The target is a DUF3617 family protein from Alphaproteobacteria. Its binding site lies mostly on beta strands, where Y60 and A73 offer a surface to pack against, T38, T62 and T63 supply hydroxyl groups, and K58, R75, R86 and the loop residue R103 carry positive charge.

Target sequence: MKRVTGRAGTVALITAAALIAGNLPAAAESPFANLAGTWSGQGKVRLEGGKSEAIRCKAYYTTSDGGSGLGMAIRCASAANKIEMRANLSYANGSVSGSWEERTYNAAGQVTGQASSSKLTLKIQGGGLDGNMSVRLGGASQSVSISTTGSTFQGLDLSLSRG

The starting design is a helical minibinder of 67 residues: SEREELRRFLESLRTAPAVRAEVRAIAERLGEDSFIARLFKNAPADEIRAIIRSDDFIDDYLEDLSQ

Each variant is built on the current lead, the best design so far. Every structure and effect on binding here is a computational prediction, not a measurement.

## Positions 35 and 44

How does F35Y+P44I fare? The predicted effect is strongly negative, and no reliable pose emerges. In the starting design, binder F35 lies against target Y60, A73, R75 and R86, while P44 only grazes target T63. An added hydroxyl may fit poorly, or losing proline may loosen its loop, but the pairing hides which matters.

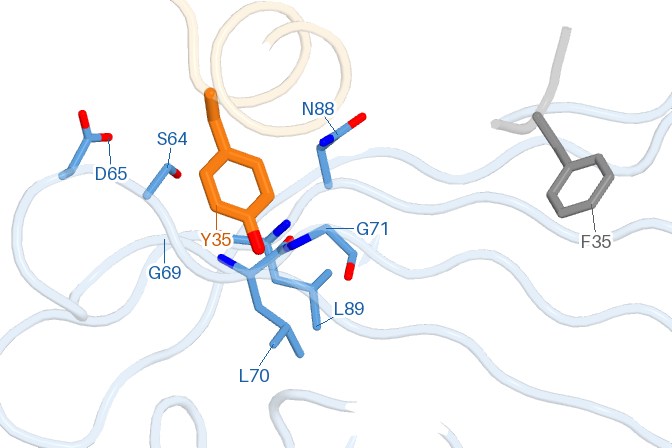
F35Y laid onto the earlier pose near target S64, G71 and N88, with the old side chain gray, the new one orange and target residues blue. Dashes in these pictures mark polar contacts in a single prediction; a bond that most other predictions lack is treated as absent in the text.

## An amide at 47

What does E47Q do? The prediction is essentially unchanged, so the starting design stays. Like glutamate, glutamine touches target A36 and hydrogen bonds to the backbone and side chain of T63, though it no longer packs against T62 or T63. The charge seems dispensable here.

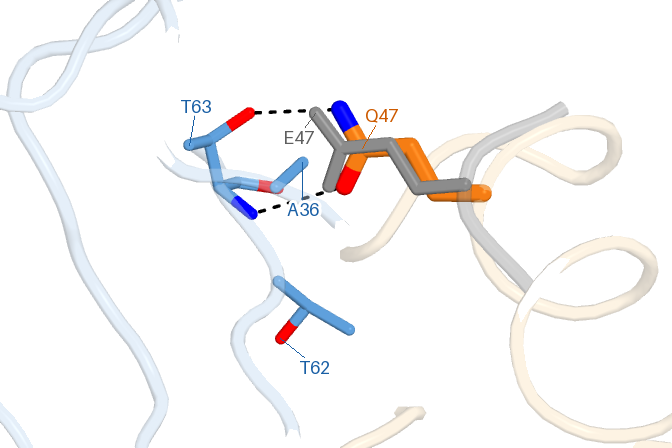
E47Q beside target A36, T62 and T63.

## Serine at 51

And I51S? It is expected to be a much weaker binder, with no dependable pose. Binder I51, in helix 4, covers target G37 and Y60. Glycine has no side chain, so a small polar serine opposite it probably leaves a gap.

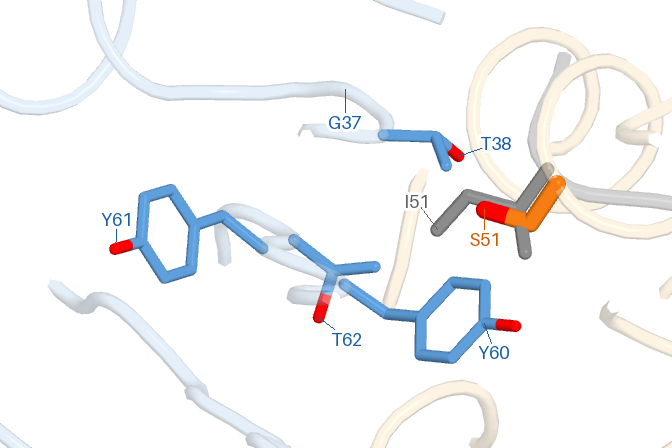
I51S near target G37, T38 and Y60.

## Aspartate at 47

What about E47D? It comes out far behind in the prediction and cannot be placed with confidence. Aspartate keeps the charge but is one carbon shorter, which may put target T63 out of reach. Given the glutamine result, length appears to count for more than charge.

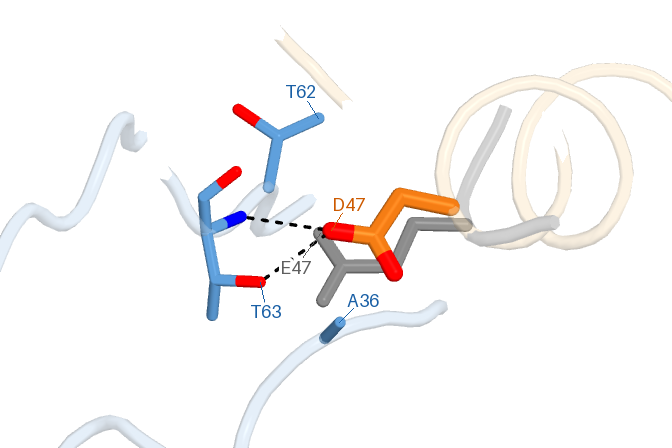
E47D with target A36, T62 and T63.

## Threonine at 54

Does S54T change anything? The predicted effect is strongly positive, and this becomes the current lead. Serine in this binder loop only brushes target T38 and Y60, whereas threonine packs against T38 and hydrogen bonds to it. The extra methyl plausibly adds surface while steadying the hydroxyl. Elsewhere, binder R38 gains hydrogen bonding to target N88, and binder L39 leaves target G71.

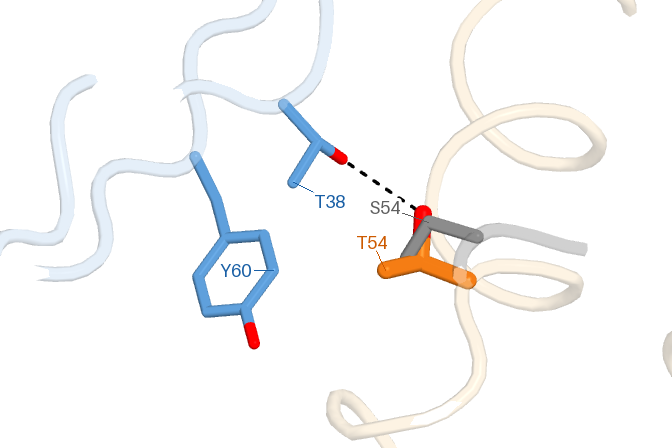
S54T next to target T38 and Y60.

## Glutamine 47 with threonine 54

How does E47Q behave on this lead? It comes out behind in the prediction and is set aside. Glutamine keeps the hydrogen bonding to target T63 and the contact with A36, but stops packing on T63. A similar loss cost nothing earlier, so the contacts leave the drop unexplained.

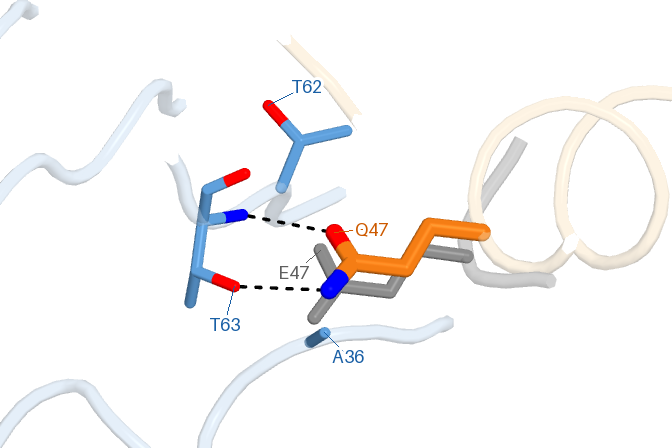
E47Q facing target A36, T62 and T63.

## A ring at 36

What happens with I36F? The variant is expected to be a weaker binder. Isoleucine, in helix 3, has no lasting contact with the target, while phenylalanine reaches target Y60 and A73. Binder L39 regains target G71, but binder R38 loses target N88 and binder F40 loses target T62. The ring may fit only by displacing its neighbors.

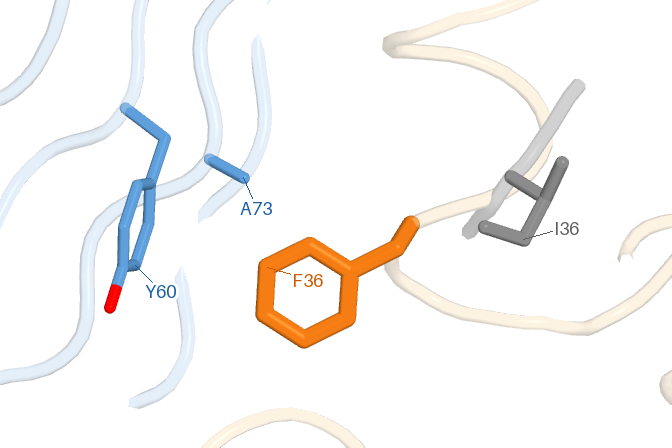
I36F with target Y60 and A73.

## Positions 22 and 47

Where does E22F+E47Q land? It comes out ahead in the prediction, and both substitutions carry forward. Position 22, in helix 2, makes no steady target contact before or after, and Q47 still meets target A36 and T63. The pose shifts, however: binder F35 gains packing on target Y60 and I74, and binder D33 hydrogen bonds to the backbone of target R103. The hydrogen bonds from binder R38 to target N88 and binder L39 to target T62 disappear.

Since E47Q alone set the same lead back, E22F appears to make the difference, perhaps by altering the binder's own packing. It is never tested without Q47.

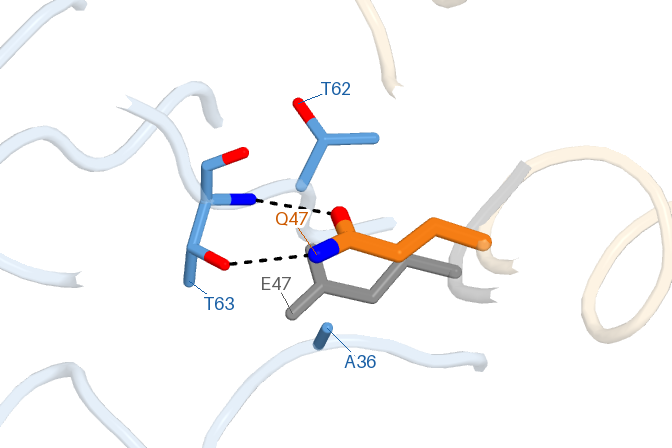
E47Q alongside target A36, T62 and T63.

## Phenylalanine 36 in the shifted pose

What does I36F do now? The predicted effect is positive, making this the current lead. Where isoleucine made no steady contact, the ring packs on target Y60, this time without A73. Binder D33 gains a salt bridge and backbone hydrogen bond with target R86, and binder L39 recovers its hydrogen bond to target T62.

In exchange, binder T54 loses its hydrogen bond to target T38, binder F57 stops packing on target Y60, and binder D60 loses its salt bridge to target R75. The shifted pose may simply accommodate the ring better, a reason to retest substitutions when their surroundings change.

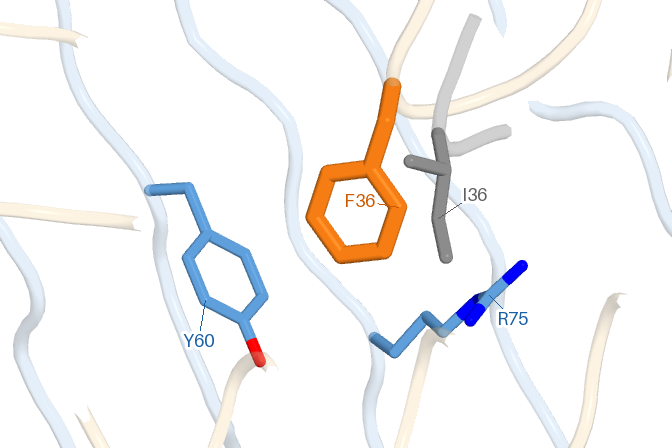
I36F near target Y60 and R75.

## Positions 17 and 38

How does P17E+R38M compare? The predicted effect is about neutral, and the lead stands. Position 17 stays off the interface. Methionine preserves binder R38's packing on target R86, while removing both the like-charge pairing with R86 and the salt bridge to target E101. Those changes may cancel, though P17E could also contribute.

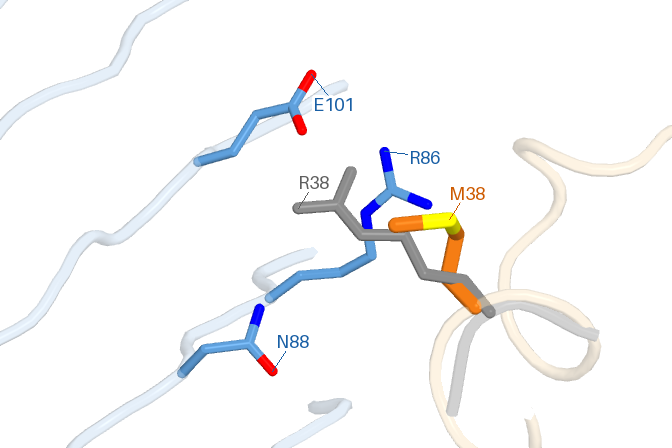
R38M among target R86, N88 and E101.

## Valine at 54

What follows from T54V? It is expected to be a far weaker binder. Valine has threonine's shape without the hydroxyl, and still packs on target T38. Yet binder D33 loses its salt bridges to target R86 and R103, and binder F35 trades target Y60 for R86, while binder D60 regains target R75.

The lead already lacks the hydrogen bond to T38, so its loss cannot be the explanation. Considering serine too, this loop seems to want both a hydroxyl and a branched side chain, perhaps to hold its shape.

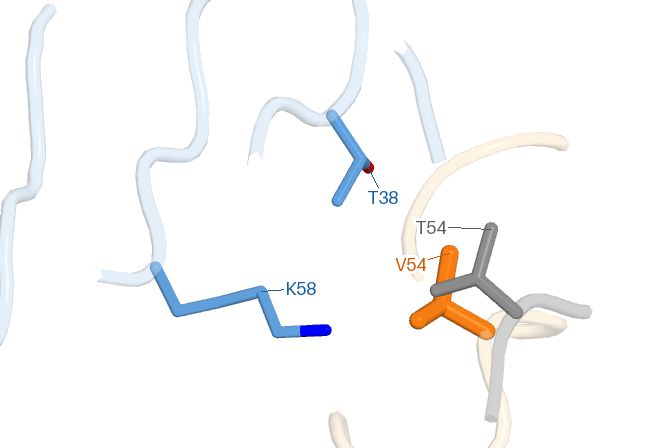
T54V beside target T38 and K58.

## Aspartate at 34

Does S34D matter? It comes out level in the prediction and is not kept. Both residues only skim target R86, so the added negative charge finds no steady partner despite the arginines nearby.

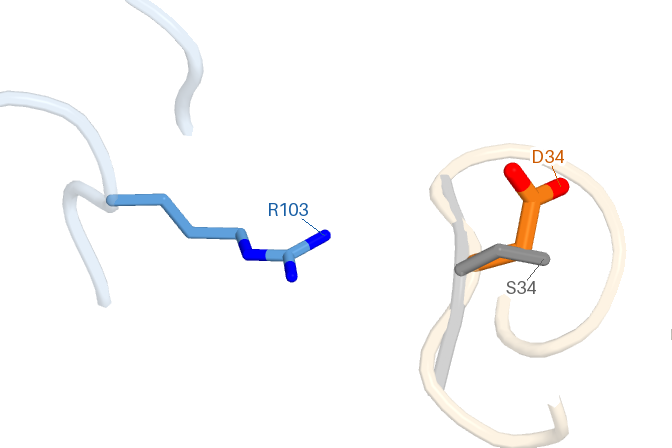
S34D with target R103.

## Glycine at 34

And S34G? Predicted binding is about the same, so serine stays. The glancing contact with target R86 survives without a side chain, suggesting that serine's hydroxyl contributes little.

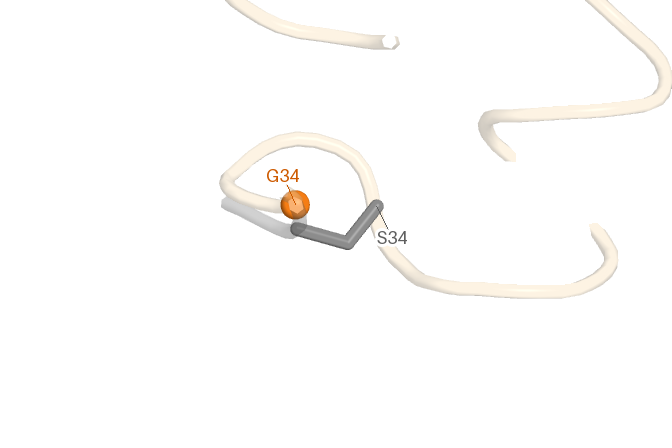
S34G, with no target residue close enough to draw.

## Positions 35 and 54

What comes of F35Y+T54I? It falls far behind in the prediction, with no trustworthy pose. In the lead, binder F35 nestles among target Y60, A73, I74, R75 and E84, where an extra hydroxyl might be crowded. Isoleucine at 54 drops the hydroxyl there, as valine did, and adds bulk beside target T38. Either substitution could be responsible.

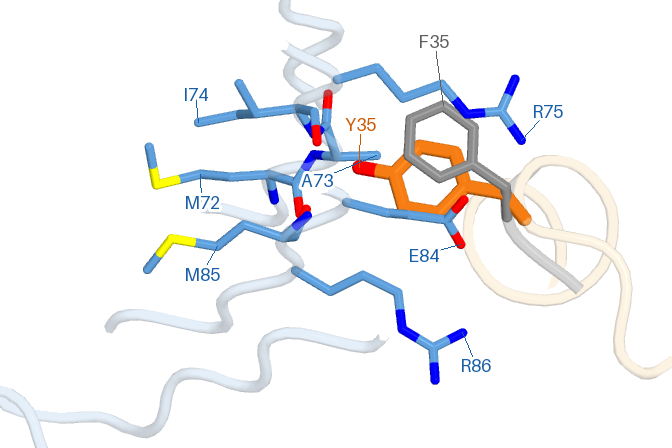
F35Y laid onto the earlier pose, near target A73, I74, R75 and E84.

## Positions 33 and 36

What is the effect of D33V+F36Y? The predicted effect is large and negative. Binder D33 forms salt bridges and backbone hydrogen bonds with target R86 and R103, while valine holds no steady contact. Y36 swaps packing on target Y60 for a hydrogen bond to R75. New contacts from binder S34, R38 and L39 do not compensate. Losing the charge pairing is a plausible cause, but the substitutions are not tested separately.

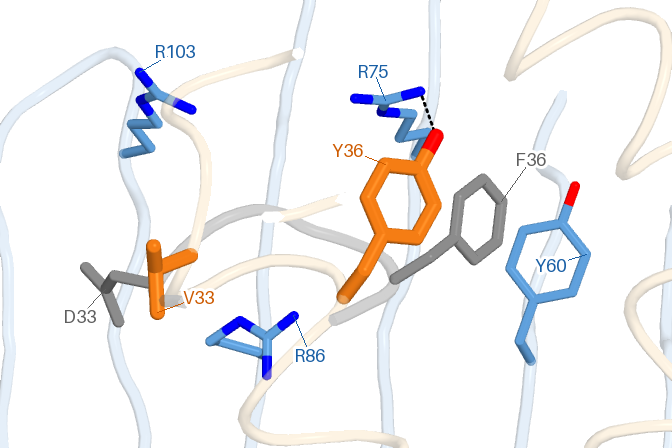
D33V+F36Y with target Y60, R75, R86 and R103.

## Histidine at 47

How does Q47H fare? It is expected to bind about as well, and glutamine stays. Histidine keeps the contact with target A36 and the hydrogen bond to T63's backbone, replacing the bond to T63's side chain with packing. Binder T54 also regains its hydrogen bond to target T38. Reaching T63's backbone may be the main requirement.

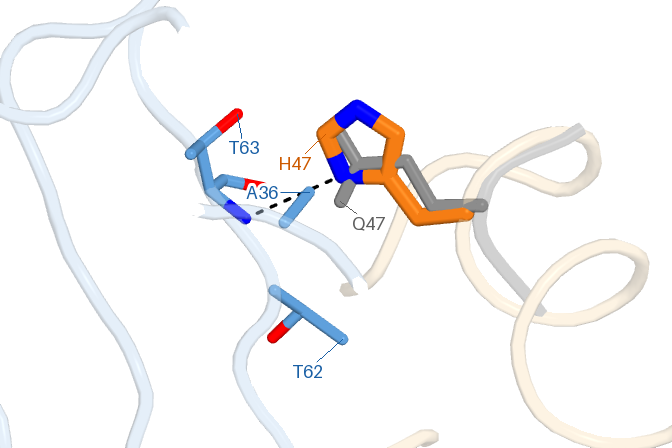
Q47H against target A36, T62 and T63.

## Tryptophan at 34

What does S34W do? It is expected to be a much weaker binder, and no convincing pose is found. Serine's faint contact with target R86 hardly explains this. Since aspartate and glycine are tolerated, tryptophan's bulk may disturb the loop between binder D33 and F35.

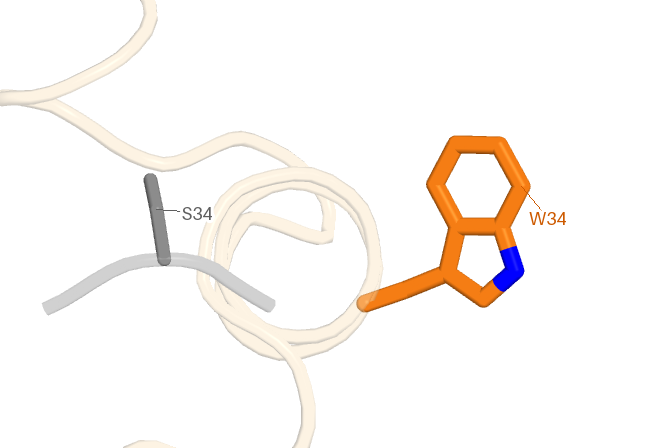
S34W laid onto the earlier pose, with no target residue near enough to draw.

## What this target wants

The best design carries E22F+I36F+E47Q+T54 in place of the original residues, the threonine coming from S54T, and it comes out far ahead of the start in the prediction: SEREELRRFLESLRTAPAVRAFVRAIAERLGEDSFFARLFKNAPADQIRAIIRTDDFIDDYLEDLSQ

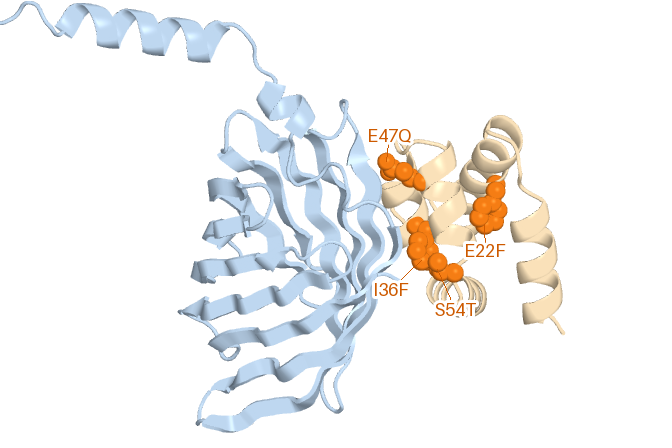
The whole final complex, with the target pale blue, the binder pale orange and side chains that differ from the start as orange spheres.

The predictions favor a hydrophobic cover over target Y60 and its neighbors, supplied by binder F35, F36, L39 and I51. F36 helps only once F22 and Q47 are present, although F22 itself stays off the interface.

Around that cover, they favor threonine at binder position 54, against target T38, and a polar side chain at 47 long enough to reach target T63. Acidic binder residues meet the target's positive charges: D33 pairs with R86 and R103, D56 and D60 with K58, and D64 with R75. Of these, only D33 is ever substituted.

The predictions argue against serine at binder position 51, aspartate at 47, valine at 54 and tryptophan at 34, where small residues are interchangeable. F35Y, P44I, T54I, D33V and F36Y also call for caution, though each appears only in paired substitutions.